User: What surface does this nanobody cover on its target, the HisH subunit of imidazole glycerol phosphate synthase?

Target: MKVLLIDYGTSNINSIYNSLKKMKKIQIFINNFKIKKYDKIIFPGQGHIKSSMDFILNKENIFEYIKNTHILGICIGYHIFFNKSEEDIFSNCLGIFKENISLLTNNCCFNTYSPNIGWNNVEVIKNHKILSKIPGFFLQYFMHSYSSIFKKQNYVYAISKFNNKIFNSIIIEENKFLFQFHPEKGGYYGYQIIENFLKL

Starting nanobody: QVQLQESGGGLVQAGGSLRLSCVASGRTISGWITVWFRQAPGKERKFVAAINGDYLSYAESVKGRFTISRDNAKNTVHLQMNSLKPEDTAVYYCHSVDPSSLDFYWGKGTQVTVSS

In silico complex, binder last:
Amino acid sequence: MKVLLIDYGTSNINSIYNSLKKMKKIQIFINNFKIKKYDKIIFPGQGHIKSSMDFILNKENIFEYIKNTHILGICIGYHIFFNKSEEDIFSNCLGIFKENISLLTNNCCFNTYSPNIGWNNVEVIKNHKILSKIPGFFLQYFMHSYSSIFKKQNYVYAISKFNNKIFNSIIIEENKFLFQFHPEKGGYYGYQIIENFLKL
Amino acid sequence: QVQLQESGGGLVQAGGSLRLSCVASGRTISGWITVWFRQAPGKERKFVAAINGDYLSYAESVKGRFTISRDNAKNTVHLQMNSLKPEDTAVYYCHSVDPSSLDFYWGKGTQVTVSS
Repeated sequence: MKVLLIDYGTSNINSIYNSLKKMKKIQIFINNFKIKKYDKIIFPGQGHIKSSMDFILNKENIFEYIKNTHILGICIGYHIFFNKSEEDIFSNCLGIFKENISLLTNNCCFNTYSPNIGWNNVEVIKNHKILSKIPGFFLQYFMHSYSSIFKKQNYVYAISKFNNKIFNSIIIEENKFLFQFHPEKGGYYGYQIIENFLKL
Repeated sequence: QVQLQESGGGLVQAGGSLRLSCVASGRTISGWITVWFRQAPGKERKFVAAINGDYLSYAESVKGRFTISRDNAKNTVHLQMNSLKPEDTAVYYCHSVDPSSLDFYWGKGTQVTVSS
């Protein structure tokens, strides 16, 4: 199995790389865009929305991979598939999902909230085989200030709460599997999600 | 079916200017992501500039010299190239992507040659 791991240059990919190395029969390729076909592509978390978008837009075959390959998107790697992010004053993203990525706040002053950092609940609202052996309510590790706010949509598979806002913690549509939390830092259930993704 | 056609290439002296156009036919590309790439002989294609809504992105080697823009009325994306250098010599390709379907298209390219 050939897995493409994206490294935006400003992210720390060590955790996801180490999780993948524990899996058998996997070849991991970091930023190798010369191979025609991958079985899986991983857009990791951490980094800045503008630098992540700059990286994506400068690869001539990235859209062919995005269209034709199973995608695991983590944190910033989830945000890039949306329309715009409020991070950096409405940075344009890929626009595949038409909703925007919004700051998680109660309409208060920007300086009165803390980022969602640490273990928080994930509530599964729709089943998928990527969630096999995952309970309907479980803890995962989050590290973000922005997300997509919950609206009733067919592609929302799990939700979480922060600062009295409900946000989409798992989004699944077609070949795209997007997680606001960091499964590579999420212990047993985080590892199980990564393993389930690789077996799709 | 969408077709992209580049134009505006040619031979120019160092320090000169050219304006490339990428005209789309078949569908409107106003909401699409459009990227210019270039390929020098024997080299890989390299990123030049991108336009995605209001967001503009440039390769470091062209910042301050090149400007990407869009004319939605003519279904066209432009690349204004100023202060041209011999190292800008390449075939320039237009690449455009519909985010809603992930259909993507390449133009056939236009030659830019900068003489010293």

Reply: It covers a largely helical patch and neighbouring loops, where the target's hydrophobic Leu57, Phe63, Leu94 and Ile96 lie among polar residues such as Asp54, Glu60, Lys67 and Asn92. All structures and binding effects here are computed, not measured. Numbering is sequential along each chain, with no antibody scheme. Every swap is in the binder and is compared with the baseline, the best design so far.

User: What happens with tyrosine 55 to serine plus proline 99 to leucine?

Reply: Tyr55, in CDR2, rests against target Lys50, Leu57 and Asn92 and hydrogen-bonds to target Asp54. Pro99, in CDR3, touches target Gly95. The pair is predicted to diminish binding sharply, leaving no reliable pose. Losing either the broad ring or proline's rigidity could be responsible.

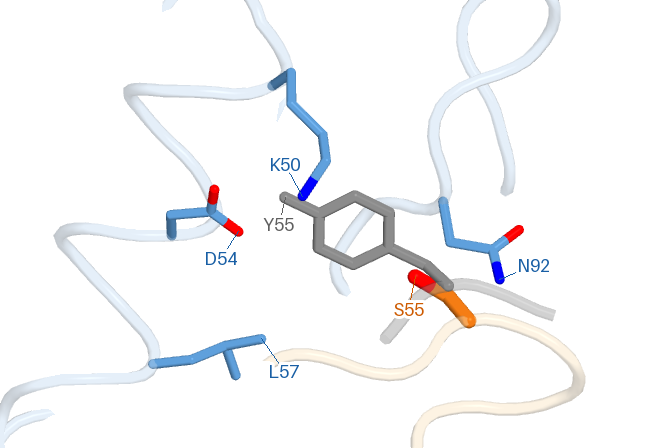
Tyrosine 55 to serine near target Lys50, Asp54, Leu57 and Asn92, with the old side chain gray, the new one orange and target residues blue. Dashes in these pictures mark polar contacts in a single prediction; the text follows the consensus of the predictions, so the two can differ.

User: And tyrosine 55 to histidine with serine 100 to tryptophan?

Reply: Tyr55 has those same partners, while Ser100 in CDR3 only grazes target Lys98. This is a far poorer predicted binder, with no dependable placement. Histidine may fall short of tyrosine's reach, or tryptophan may crowd the loop.

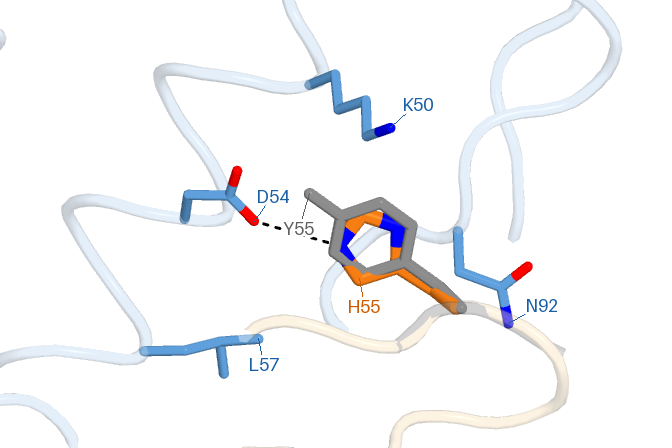
Tyrosine 55 to histidine beside target Lys50, Asp54, Leu57 and Asn92.

User: What about leucine 102 to phenylalanine alone?

Reply: Leu102, in CDR3, nestles against target Ile66, Lys67 and Ile96. The swap is expected to reduce affinity greatly, and the binding position becomes uncertain. Both residues are hydrophobic, so shape is the likely problem: a rigid ring may not fit where leucine does.

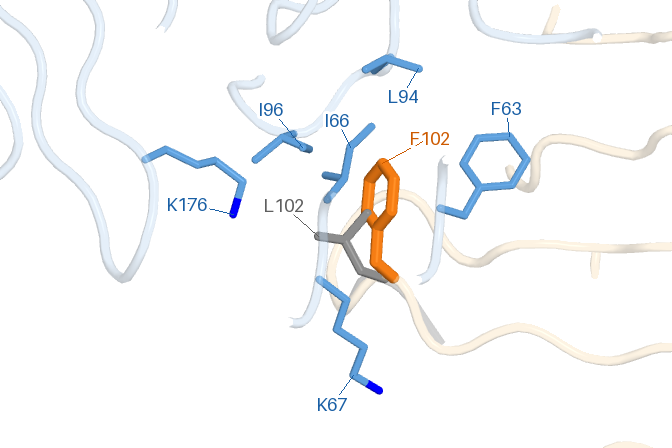
Leucine 102 to phenylalanine near target Ile66, Lys67 and Ile96.

User: How about asparagine 52 to isoleucine with tyrosine 55 to aspartate?

Reply: Asn52, in CDR2, hydrogen-bonds to the backbone of target Cys93, and Tyr55 spans target Lys50, Asp54, Leu57 and Asn92. The design is inferior by the score. Ile52 meets target Leu57 and Asn92, with a backbone hydrogen bond to the latter. Asp55 keeps only target Asn92, bonding to its backbone. Lost ring contacts and a negative charge near target Asp54 may outweigh anything isoleucine adds.

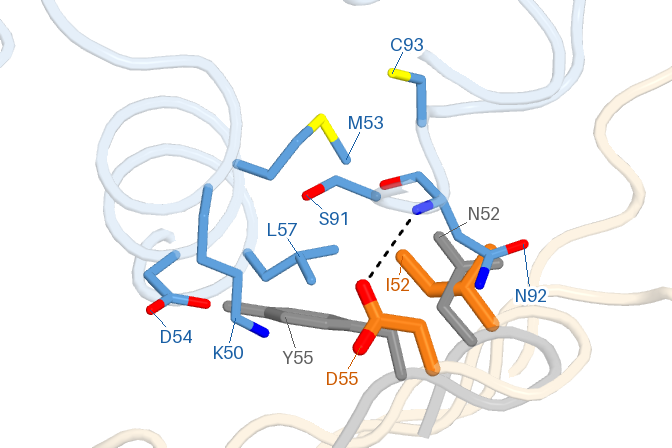
Asparagine 52 to isoleucine and tyrosine 55 to aspartate, with target Asp54, Leu57, Asn92 and Cys93.

User: Suppose isoleucine 33 to glutamate accompanies leucine 102 to phenylalanine?

Reply: Ile33, in CDR1, lies against target Phe63 and Leu94, and Leu102 against target Ile66, Lys67 and Ile96. Predicted binding is much poorer, and no trustworthy pose emerges. A charge is ill suited to hydrophobic neighbours, but Phe102 does this much harm alone, so glutamate's share is unknown.

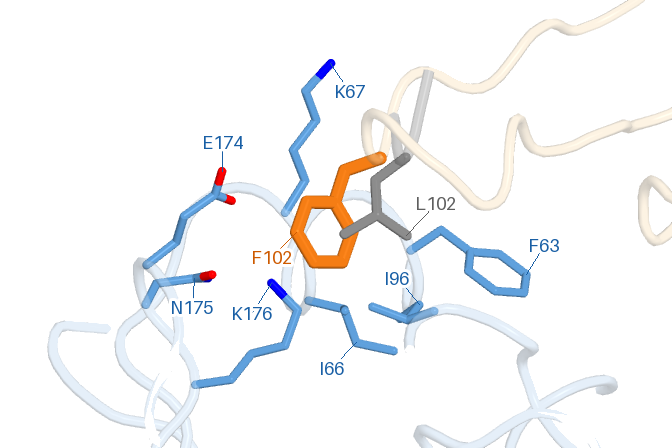
Leucine 102 to phenylalanine, laid onto the earlier design's pose, near target Ile66, Lys67 and Ile96.

User: And isoleucine 33 to valine with leucine 102 to tryptophan?

Reply: The same two hydrophobic contacts are involved, around target Phe63 and Ile96. The design is far inferior by the score and cannot be placed with confidence. Tryptophan probably shares phenylalanine's difficulty, though the shorter valine may contribute.

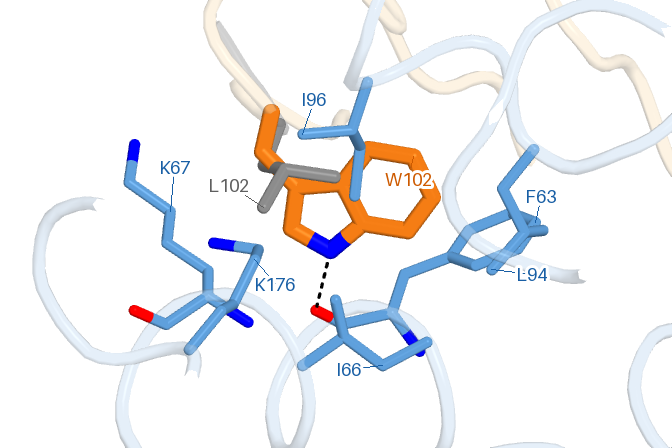
Leucine 102 to tryptophan near target Ile66, Lys67 and Ile96.

User: What do valine 97 to tryptophan and aspartate 103 to glutamine do?

Reply: Both sit in CDR3, where Val97 touches target Phe63 and Asp103 forms a salt bridge with target Lys67. Together they are predicted to boost binding greatly, and this becomes the baseline. Trp97 reaches target Ile96 as well as Phe63, and Gln103 hydrogen-bonds to target Lys67. Binder Ile33 gains target Leu57 and binder His95 gains target Phe63, although Leu102 loses target Ile66 and Lys67. Wider hydrophobic coverage may help, but neither swap can be credited separately.

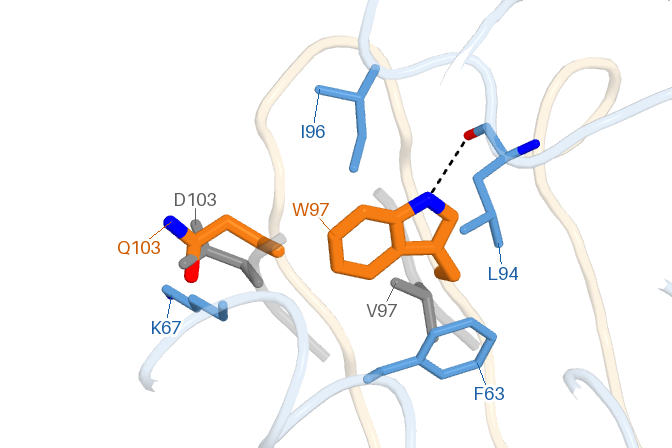
Valine 97 to tryptophan and aspartate 103 to glutamine, with target Phe63, Lys67, Leu94 and Ile96.

User: From there, what about isoleucine 33 to valine with tyrosine 55 to isoleucine?

Reply: Ile33 now contacts target Leu57 and Leu94. Tyr55 lies against target Lys50 and Leu57, hydrogen-bonding to target Asp54 and the Lys50 backbone. The pair is expected to reduce affinity steeply. The nanobody shifts, leaving Val33 just brushing target Leu94 and Ile55 against target Lys84. Its framework also loses contacts with target Lys34, Asn58 and Glu60. Tyrosine's ring and hydroxyl may help hold the original orientation.

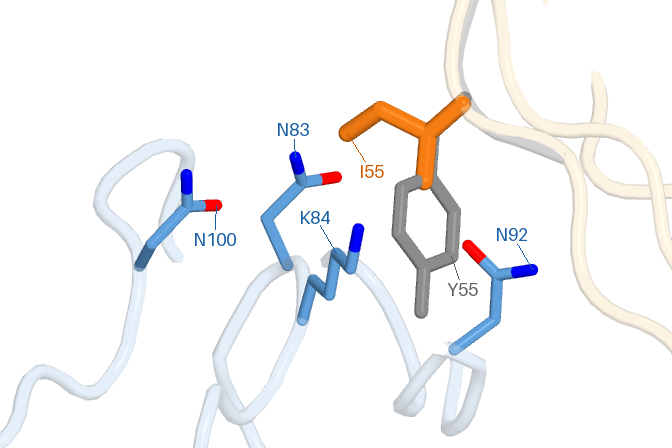
Tyrosine 55 to isoleucine, with the old binder laid onto the new pose, near target Asn83, Lys84 and Asn92.

User: And valine 35 to lysine with tryptophan 97 to leucine?

Reply: Val35, in CDR1, scarcely reaches target Leu57, while Trp97 covers target Phe63 and Ile96. This is a poorer predicted binder. Lys35 lies along target Leu57 and Phe63 and hydrogen-bonds to the backbone of target Leu57 and Lys59. Leu97 retains only target Phe63. Burying lysine's charge could cost more than those bonds return, though the two effects are entangled.

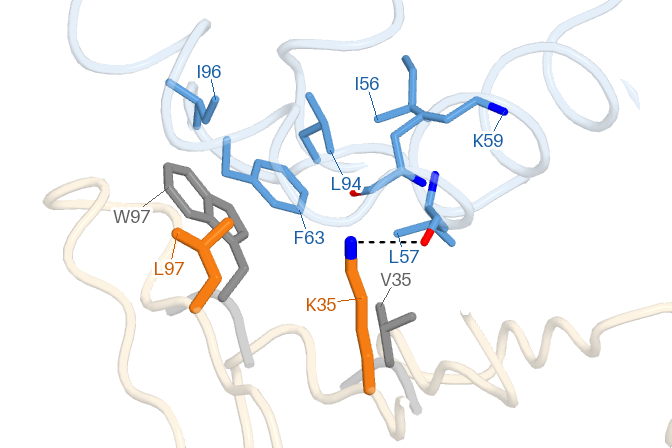
Valine 35 to lysine and tryptophan 97 to leucine, with target Leu57, Lys59, Phe63 and Ile96.

User: What does asparagine 52 to aspartate do by itself?

Reply: Asn52 now touches target Asn92, bonds to it through its own backbone, and hydrogen-bonds to the target's Cys93 backbone. The swap is predicted to diminish binding severely, with no credible pose. Aspartate is nearly the same size, which suggests that a negative charge is unwelcome in this sheltered spot.

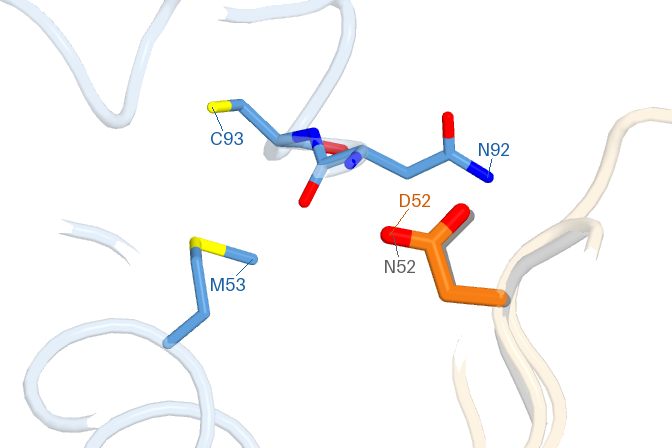
Asparagine 52 to aspartate, laid onto the earlier design's pose, near target Met53, Asn92 and Cys93.

User: And asparagine 52 to valine?

Reply: This alters the same contacts with target Asn92 and Cys93. It is expected to enhance affinity and becomes the baseline. Val52 gives up the hydrogen bonds and sits against target Leu57 and Asn92, while binder Asp54 and Tyr55 also pick up target Asn92. A compact nonpolar group seems to suit the spot beside target Leu57. Isoleucine makes similar contacts, but its design also lacks Tyr55.

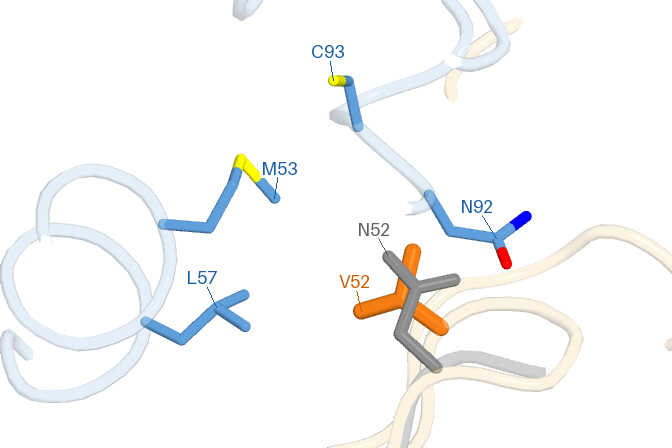
Asparagine 52 to valine among target Met53, Leu57, Asn92 and Cys93.

User: How does serine 57 to asparagine fare?

Reply: Binder Ser57, in CDR2, hydrogen-bonds to target Asp54. The swap gives a poorer predicted binder. Asn57 keeps the bond and presses against that aspartate, but binder Val35 loses target Phe63 and binder Phe47 loses target Leu57. The longer side chain may nudge these hydrophobic surfaces apart.

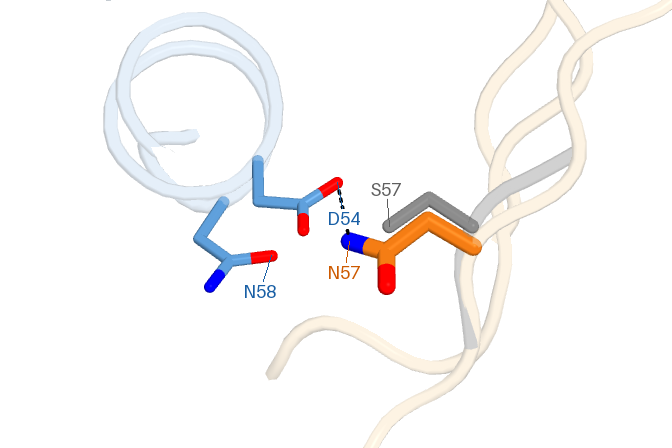
Serine 57 to asparagine beside target Asp54 and Asn58.

User: What about aspartate 54 to serine?

Reply: The binder's Asp54, in CDR2, uses its backbone to hydrogen-bond to target Asn92. Predicted affinity is essentially unchanged, so the baseline stays. Ser54 preserves that bond and adds one from its side chain. An exposed hydrogen bond may gain little over bonding to water.

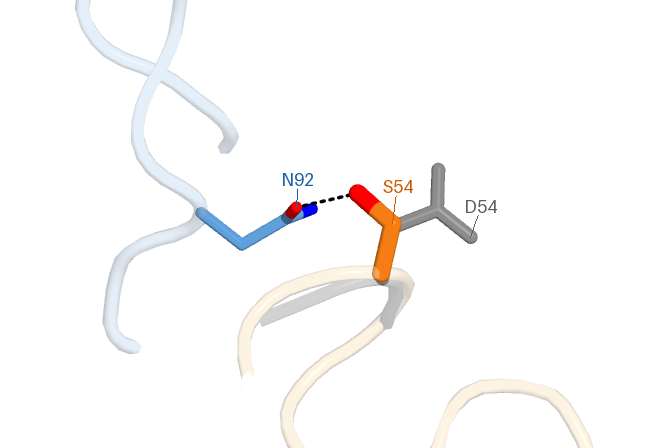
Aspartate 54 to serine beside target Asn92.

User: And serine 100 to threonine?

Reply: In this baseline, Ser100 hydrogen-bonds to target Lys98. The designs are about level by the score, and the swap is not kept. Threonine makes the same bond, and its extra methyl apparently matters little.

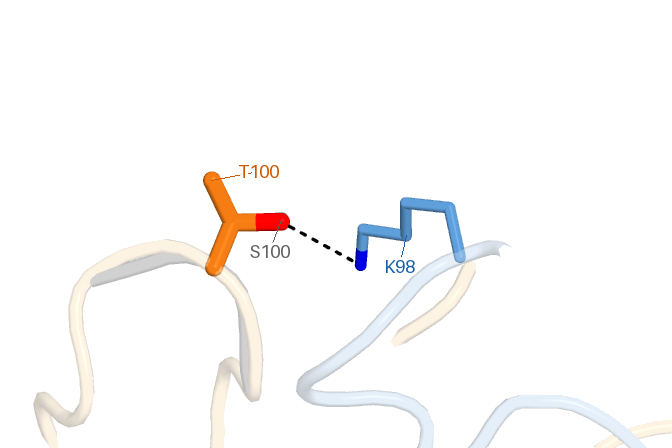
Serine 100 to threonine beside target Lys98.

User: What happens with glycine 53 to tyrosine?

Reply: Gly53, in CDR2, makes only glancing contact with target Asn92. The swap is expected to reduce affinity. Tyr53 leans on that asparagine and binder Tyr55 gains target Met53, but Val52 loses target Leu57 and Leu102 loses target Lys67. The loop may need glycine's small size or flexibility to seat well.

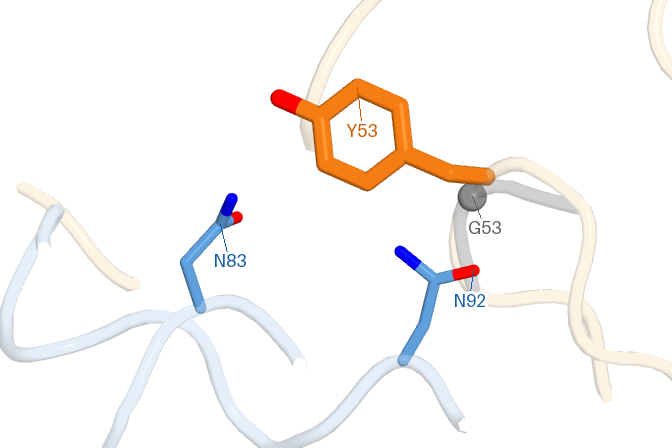
Glycine 53 to tyrosine near target Asn83 and Asn92.

User: How about tryptophan 97 to valine with phenylalanine 104 to isoleucine?

Reply: Trp97 now covers target Phe63, Leu94 and Ile96, while Phe104, in CDR3, touches target Phe63, Glu64 and Lys67. The result is superior by the score and becomes the baseline. Val97 keeps only target Phe63, and Ile104 keeps target Phe63 and Glu64. Binder Leu102 regains target Ile66 and Tyr55 adds target Met53, though Ser100 loses its hydrogen bond. The smaller pair may let CDR3 settle differently. Tryptophan is evidently dispensable in this combination, but the contacts don't fully explain the gain.

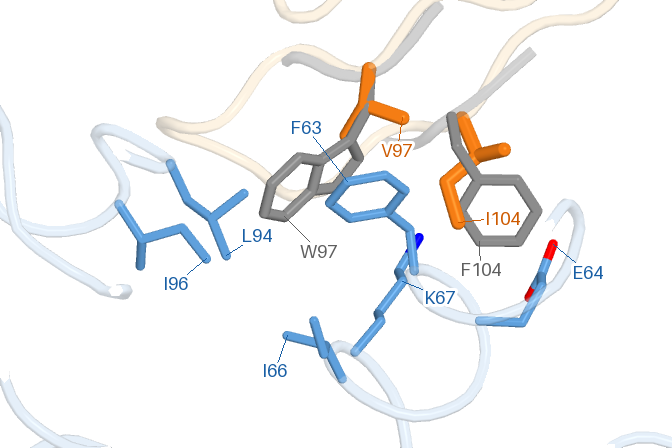
Tryptophan 97 to valine and phenylalanine 104 to isoleucine, with target Phe63, Glu64, Lys67 and Ile96.

User: And serine 57 to lysine with proline 99 to aspartate?

Reply: Binder Ser57 bonds to target Asp54, and Pro99 rests on target Gly95 and Ile96. These swaps are predicted to diminish binding heavily, and the pose is no longer reliable. Lysine could in principle pair with the target's aspartate but may be too long, while Asp99 replaces a rigid nonpolar contact with a charge. Either could be the cause.

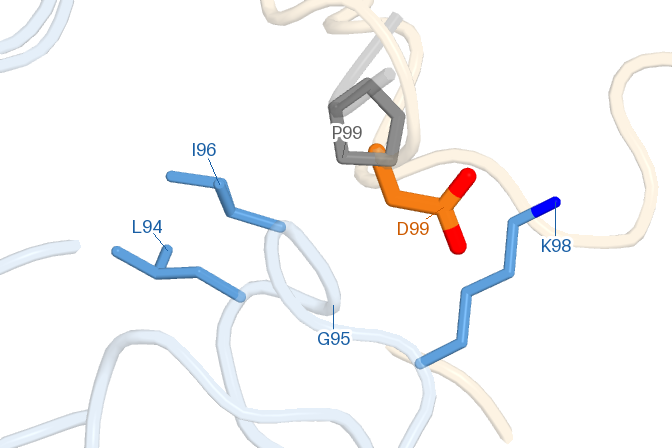
Proline 99 to aspartate near target Leu94, Gly95, Ile96 and Lys98.

User: What about threonine 34 to methionine with glutamine 103 to aspartate?

Reply: Thr34, in CDR1, has no consistent target partner, and Gln103 now only skims target Lys67. Predicted binding hardly changes, so the baseline stands. Met34 likewise finds no steady contact, while Asp103 restores the salt bridge to target Lys67. That bridge may be too exposed to add much.

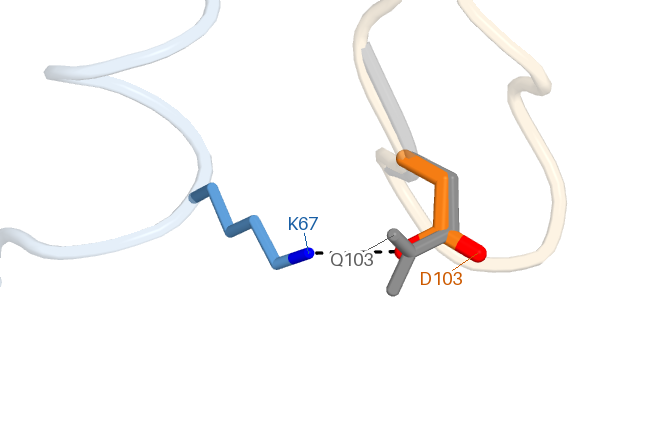
Glutamine 103 to aspartate beside target Lys67.

User: Which design is best overall?

Reply: The current baseline, which carries asparagine 52 to valine, aspartate 103 to glutamine and phenylalanine 104 to isoleucine, with position 97 back at valine. It is a far better predicted binder than the start, with a confidently modelled interface.

Final nanobody: QVQLQESGGGLVQAGGSLRLSCVASGRTISGWITVWFRQAPGKERKFVAAIVGDYLSYAESVKGRFTISRDNAKNTVHLQMNSLKPEDTAVYYCHSVDPSSLQIYWGKGTQVTVSS

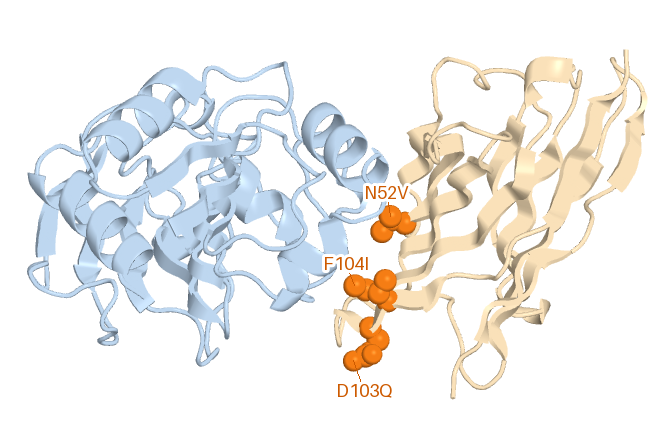
The whole final complex, with the target pale blue, the binder pale orange and side chains that differ from the start as orange spheres.

User: So what does this target want from a binder?

Reply: The predictions favor closely fitting hydrophobic side chains: Val52 against target Leu57, Ile33 and the Val97 and Ile104 pair around target Phe63, and Leu102 among target Ile66, Lys67 and Ile96. They also favor a small hydrogen-bonding Ser57 facing target Asp54, and glycine at binder position 53. Binder Tyr55 and Pro99 look worth keeping, although every replacement comes with a second swap. Framework Phe37, Arg45, Phe47 and Trp106 cover the target from Leu57 to Glu60, but their importance is untested.

Binder positions 54, 100 and 103 appear to tolerate modest polar changes. The predictions argue against aromatic rings at binder position 102, negative charge at 52, added bulk at 53 or 57, and probably lysine at 35. On this surface they favor a good fit over extra hydrogen bonds or salt bridges.